Designing a minibinder for an oomycete Roadblock/LAMTOR2 protein

Our target was a Roadblock/LAMTOR2 domain-containing protein from Oomycota, possibly just one domain of it. The site combined an exposed strand, the loop leading into it and a largely hydrophobic surface between sheet and helix.

Here is the target: METAAEMSPILQEKLNDVLSRYDALEAILVCTSEGVPLLKVSAEEKSELSYEYTETVLPTVFAGAAEQVGKLKFGAVQSVTAFFDDVVLIHINHAPLVITLVAPNSPHTGALHALASELRPALTPLKKCVESADVH

And here is the 68-residue starting binder: SNDPNIITAIIDLKLASVTFEFDKDKDKIISAIVGDKNGKVDPKKDVKITDDVMNALLKLMLGLKKLQ

Predicted starting complex, target first:
């Protein structure tokens, strides 16, 4: 894989496959820790939904918090799960990537944490591509 | 409690889990509990969170609040 743009159609399809397997999952968003959006898949009933804030601004805030919390001597931050009234957000650390899962707040939220073990390997080629672009 | 004014966040670290509760009306973190990887509270891990860490967490919670 030479560039993120060349990988995008293949990764988009893989992420859509994940989305289709998890009925509760509304979106998978991938950006850099600096807020550069890379990939977005969402359920079709949410196709008009804007995730601009969630896919750019919020991941940079997550990355900053993860850096500071990592100083607590409990190892690197793996993820942050936030529970609202109707929504659960899971930010998964795969630096320099931030993977964001959006789902309704439901009893099946625990199953979404298992996605980190599937998504990190699937997105490692993209992570490597981004890391190569930053080296000069 | 299922208080609609509270955002709960769980930070999963390699060696611990930290659970935070944030009050949307007060813009304040009202609870911070460190547990082991299974979520069990460990009183000996009641580590003081530094101002820098608390400020970063507050920024995160304020960011999450904007999704409302």
């Amino acid at each position: 894989m030479e560039t993120a743009a060349e990988m995008s159609p293949i990764l988009q399809e893989k992420l859509n496959d994940v989305l289709s397997r998890y009925d509760a999952l509304e979106a998978i968003l991938v950006c850099t820790s600096e807020g550069v959006p890379l990939l977005k898949v969402s359920a079709e009933e949410k196709s008009e939904l804007s995730y601009e804030y969630t896919e750019t601004v919020l991941p940079t805030v997550f990355a900053g918090a993860a850096e500071q919390v990592g100083k607590l001597k409990f190892g690197a931050v793996q993820s942050v799960t936030a529970f609202f009234d109707d929504v659960v957000l899971i930010h998964i650390n795969h630096a320099p990537l931030v993977i964001t899962l959006v789902a309704p707040n439901s009893p099946h939220t625990g199953a979404l944490h298992a996605l980190a073990s599937e998504l990190r390997p699937a997105l490692t080629p993209l992570k490597k591509c981004v890391e190569s672009a930053d080296v000069h | 409690s299922n208080d609609p004014n509270i955002i709960t966040a769980i930070i999963d670290l390699k060696l611990a889990s930290v659970t935070f509760e944030f009050d949307k009306d007060k813009d304040k973190i009202i609870s911070a509990i460190v547990g082991d990887k299974n979520g069990k509270v460990d009183p000996k891990k009641d580590v003081k969170i530094t101002d820098d860490v608390m400020n970063a967490l507050l920024k995160l919670m304020l960011g999450l609040k904007k999704l409302q």

The binder's first strand paired with the target's backbone between Gln78 and Phe83. The following loop met target Phe74, while the binder's helix reached from target Val69 to Tyr53.

All structures and outcomes were computed rather than measured, with effects on binding judged from models of the complex. Each trial changed the working design, meaning the best binder up to that point.

1. We begin with p.Lys14Pro, in the loop after the first strand, whose predicted effect was neutral. Lysine had made backbone hydrogen bonds with target Phe74 and Ala76. Proline, which has no amide hydrogen, lost these but stayed against target Gly75 and reached Gln78. The new packing may have offset the loss. Lysine was retained.

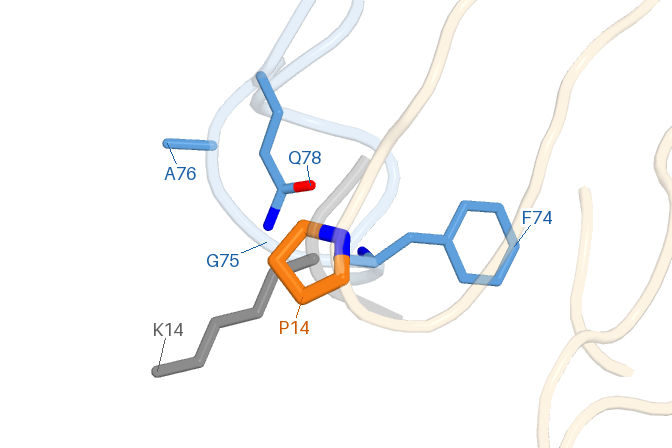
The change p.Lys14Pro, with the old side chain gray, the new one orange, and target Phe74, Gly75, Ala76 and Gln78 blue. Only one of the repeated predictions is pictured each time, with dashes for its possible hydrogen bonds; a bond that most other predictions lack is treated as absent in the text.

2. With p.Leu13Met/p.Lys14Met, where that strand met the loop, the modelled interface deteriorated sharply. Binder Leu13 had nestled among target Val69, Phe74, Ala76 and Val77. The variant could not be placed reliably, so there were no trustworthy new contacts to interpret, and neither change could be blamed alone. Both were dropped.

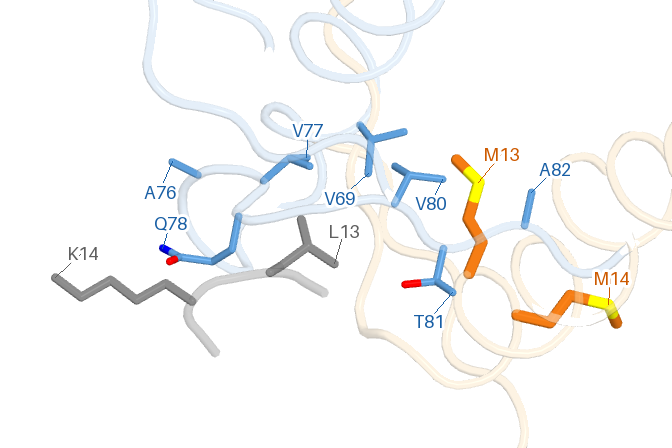
The p.Leu13Met/p.Lys14Met variant laid onto the earlier design's pose, near target Val69, Ala76, Val77 and Gln78.

3. In the helix, p.Leu60Tyr was expected to help. Leucine had touched target Val61, Phe62 and Ala65. Tyrosine gave up Ala65, reached target Leu58, Val80 and His91, and hydrogen-bonded to that histidine. A long ring with a polar tip plausibly suited this hydrophobic space with a polar partner at its end. Binder Lys24 also gained a salt bridge to target Asp85. Tyr60 entered the working design.

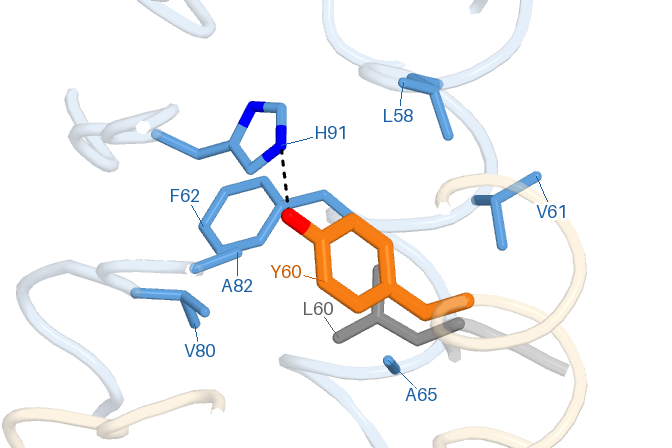
The change p.Leu60Tyr among target Leu58, Val61, Phe62, Val80 and His91.

4. The loop change p.Val47Ile left the modelled interface about level. Both side chains leaned on target Phe74, and the extra carbon found no new partner. Valine stayed.

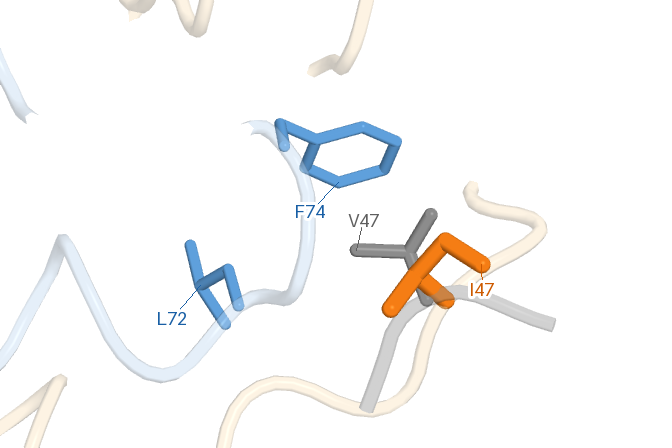
The change p.Val47Ile beside target Leu72 and Phe74.

5. Back in the first strand, the predicted effect of p.Leu13Arg was negative. Arginine kept leucine's neighbours and even added a hydrogen bond to the backbone of target Lys73. Placing a charge against target Val69, Phe74 and Val77 probably cost more than that bond returned, and leucine was kept.

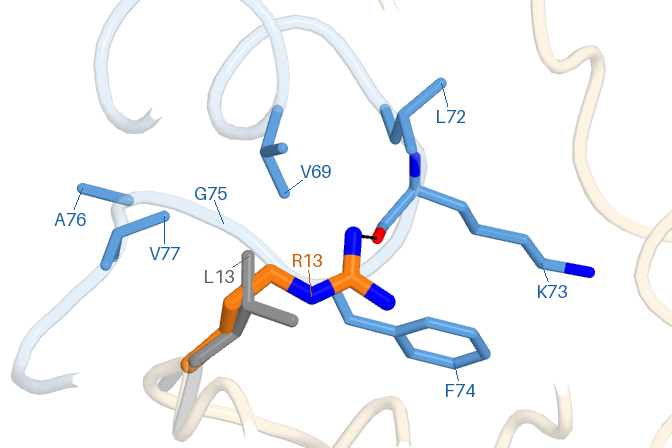
The change p.Leu13Arg with target Val69, Lys73, Phe74 and Val77.

6. With p.Ile11Phe, on the same strand, the modelled interface improved. The target partners remained Val69, Val77 and Val80, so the larger ring presumably filled the same hydrophobic hollow more completely. Elsewhere, binder Lys45 met target Phe74 and binder Val47 met target Leu72. Phe11 was carried forward.

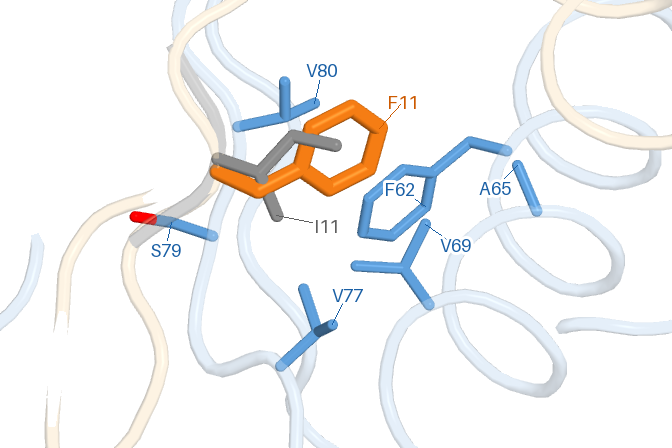
The change p.Ile11Phe facing target Val69, Val77 and Val80.

7. Earlier along that strand, p.Thr8Trp was expected neither to help nor to hurt. Both residues lay against target Phe83 and hydrogen-bonded to it through the backbone. That pairing apparently mattered more than side-chain size. Threonine remained.

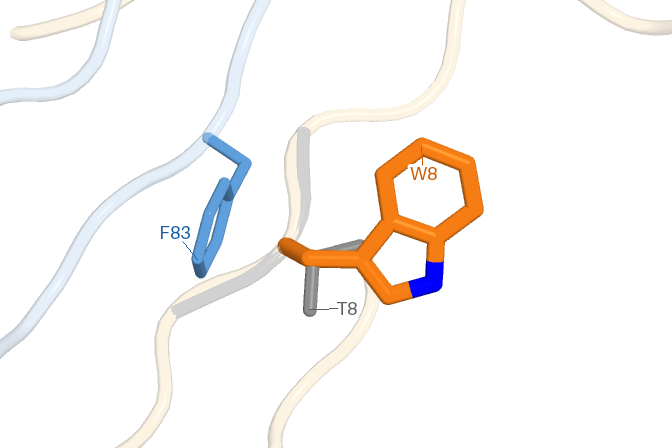
The change p.Thr8Trp next to target Phe83.

8. Near the helix's end, p.Leu67Val had a neutral predicted effect. The shorter valine no longer reached target Leu58 but still touched Tyr53 and Phe84, suggesting that those aromatic contacts were enough here. The working design kept leucine.

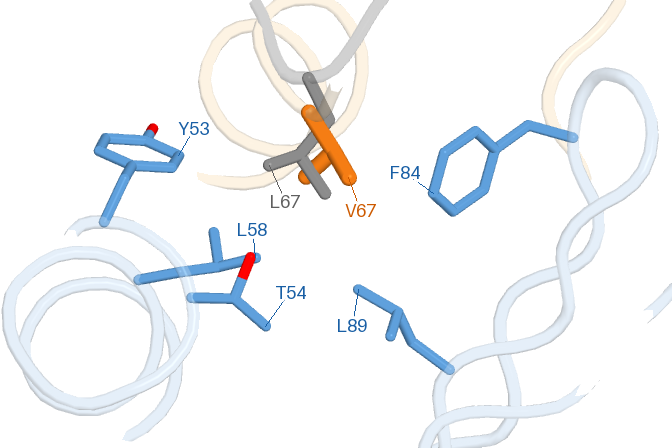
The change p.Leu67Val with target Tyr53, Leu58 and Phe84.

9. Returning to the loop, p.Lys14Arg left the modelled interface much as it was. Arginine preserved the positive charge, the backbone bonds to target Phe74 and Ala76, and the contact with Gly75. It offered little new and was not adopted.

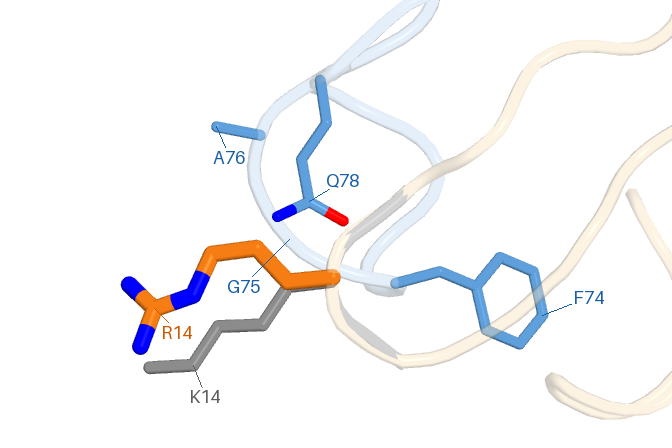
The change p.Lys14Arg alongside target Phe74, Gly75 and Ala76.

10. For p.Asp12His/p.Asp42Ile, in the first strand and a loop respectively, the predicted effect was positive. Histidine kept aspartate's backbone bonds to target Gln78 and Ser79, rested against Ser79 and His113, and hydrogen-bonded to Thr81. Binder Asp42 had lacked a consistent partner, whereas isoleucine settled against target Phe74. Either the polar ring or the added hydrophobic cover could have explained the gain, since neither was tried alone. Both joined the working design.

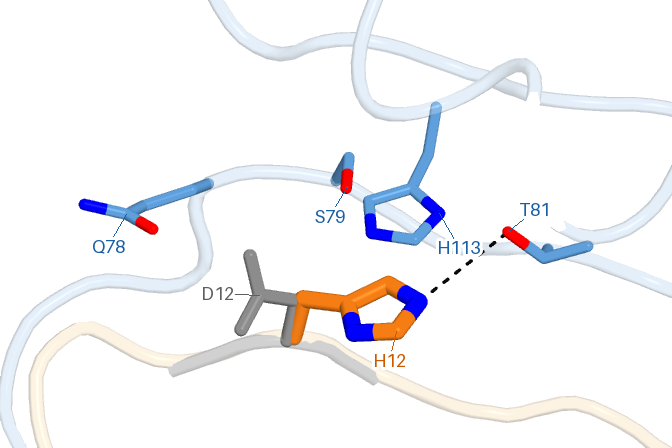
The change p.Asp12His with target Gln78, Ser79, Thr81 and His113.

11. The loop change p.Leu15Asp was expected to make little difference. Despite its charge, aspartate kept both the backbone bond and the contact that leucine had made with target Phe74. This position seemed to work mainly through its backbone. Leucine stayed.

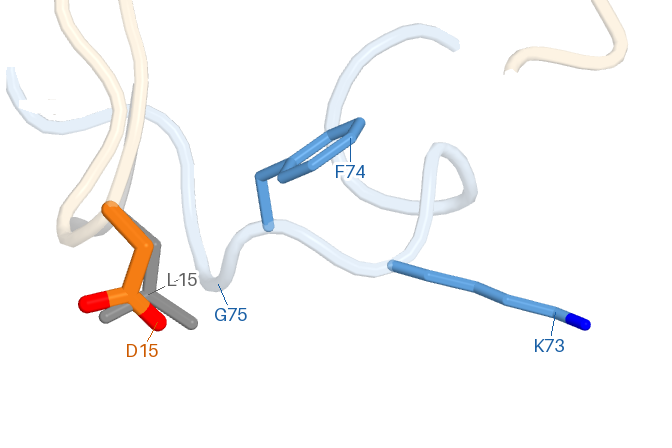
The change p.Leu15Asp near target Lys73, Phe74 and Gly75.

12. With p.Ala9Ile/p.Val34Met, in the first and third strands, the modelled interface deteriorated. Alanine had only grazed the target strand, while isoleucine pressed on its Ala82. Methionine added target Leu72 to valine's contact with Phe74. However, binder Tyr60 lost target Val80, binder Val53 lost target Val69, and binder Lys14 lost its backbone bond to Phe74. The added bulk may have disturbed the wider fit, though neither change was isolated. Both were discarded.

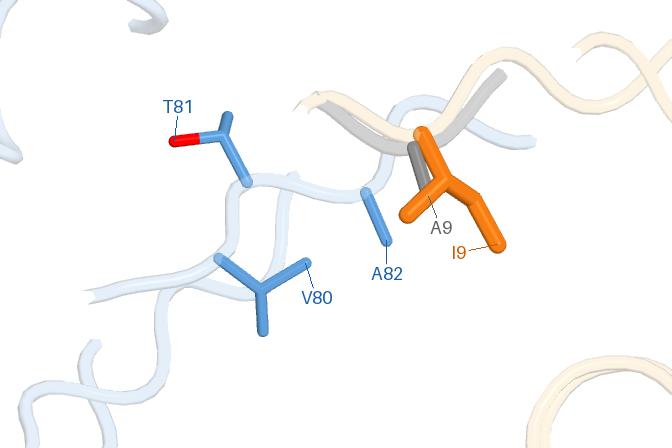
The change p.Ala9Ile opposite target Val80, Thr81 and Ala82.

13. The strand and helix pair p.Phe11Gln/p.Leu67Ile was expected to hurt. Glutamine held on to target Val69 and Val80 but lost Ala65 and Val77, both of which the ring had been touching. Isoleucine kept leucine's partners, although nearby binder Gly63 lost its hydrogen bond to target Tyr53. Since binder position 67 had tolerated valine, a polar amide in the hydrophobic hollow was the likelier cause, though unproven. Neither change was kept.

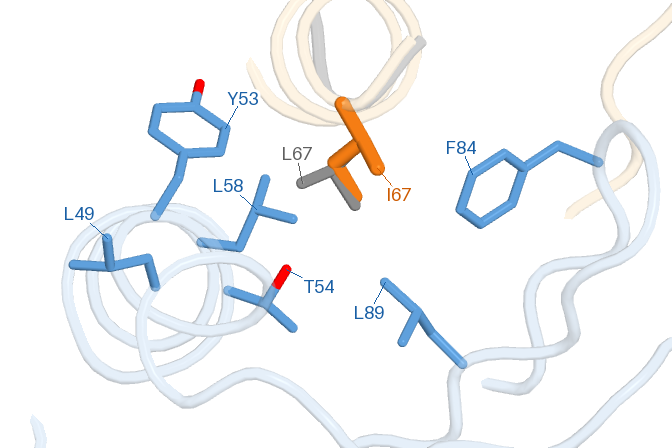
The change p.Leu67Ile among target Tyr53, Leu58 and Phe84.

14. In the helix, the predicted effect of p.Val53Met was neutral. Methionine retained target Gln68 and Val69 and reached Leu72, while binder Val47 slipped off target Phe74. Gain and loss perhaps cancelled, and valine remained.

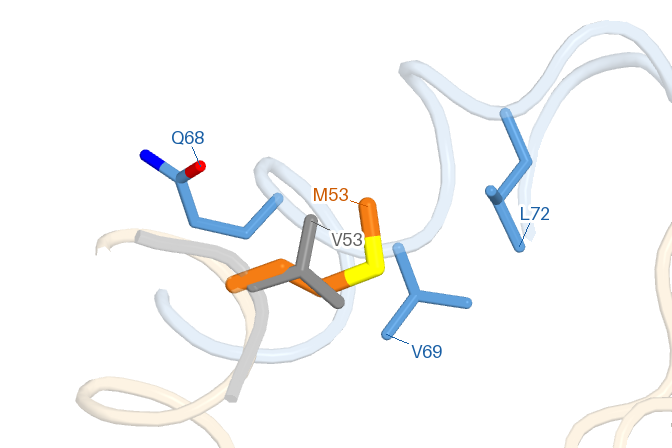
The change p.Val53Met beside target Gln68, Val69 and Leu72.

15. For p.His12Lys/p.Leu64Tyr, in strand and helix, the predicted effect was negative. Lysine preserved the backbone pairing but gave up histidine's packing and its hydrogen bond to target Thr81. Tyrosine stayed on target Phe84 but traded Leu58 and Ala82 for Val87 and Leu89, and binder Leu67 lost target Leu58 and Phe84. Lost histidine contacts, crowding by tyrosine, or both may have been responsible. The pair was set aside.

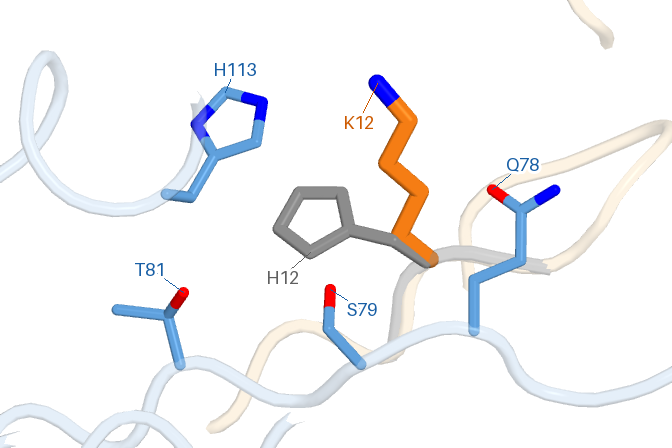
The change p.His12Lys with target Gln78, Ser79, Thr81 and His113.

16. Tried again on the updated working design, p.Lys14Pro left the modelled interface about even. Proline once more exchanged the loop's backbone bonds to target Phe74 and Ala76 for contact with Gln78, suggesting that those bonds were replaceable in both backgrounds. Lysine stayed.

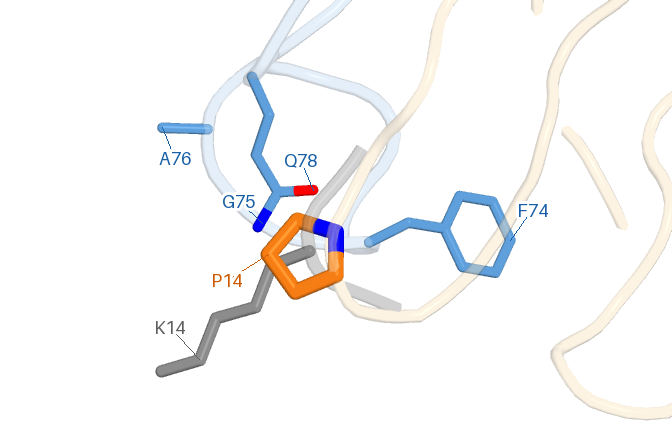
The change p.Lys14Pro near target Phe74, Gly75, Ala76 and Gln78.

The best design overall carried p.Ile11Phe/p.Asp12His/p.Asp42Ile/p.Leu60Tyr. It ranked far above the start, and its interface was predicted with confidence.

Here is its sequence: SNDPNIITAIFHLKLASVTFEFDKDKDKIISAIVGDKNGKVIPKKDVKITDDVMNALLKYMLGLKKLQ

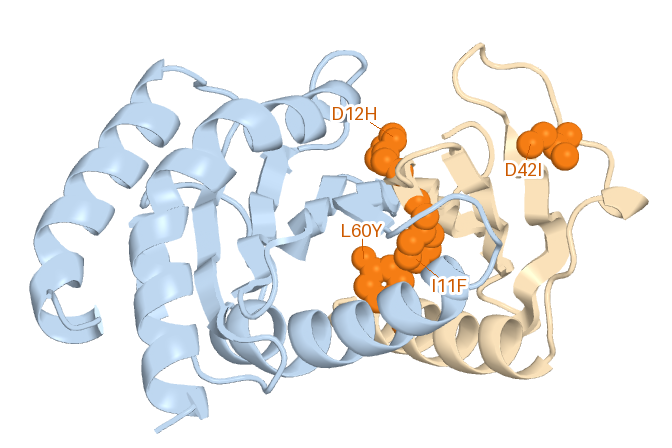
The whole final complex, with the target pale blue, the binder pale orange and the side chains that differ from the start as orange spheres.

So what did this target want? The predictions favored a binder strand paired with the target's through the backbone at positions 8, 10 and 12, with hydrophobic Phe11 and Leu13 facing target Val69 and Val77. On the binder's helix, they favored Tyr60 reaching target His91, with aliphatic residues at 64 and 67 against target Phe84. As a pair, they also favored binder His12 near target Thr81 and binder Ile42 on target Phe74.

Binder positions 8, 14, 15, 47 and 53 tolerated the single changes tried, without predicted gain. The models argued against a charge at binder position 13 and, most strongly, against methionines at both 13 and 14. They also disfavored combinations that made 11 polar, enlarged 9 and 34, or replaced His12 while putting a large ring at 64.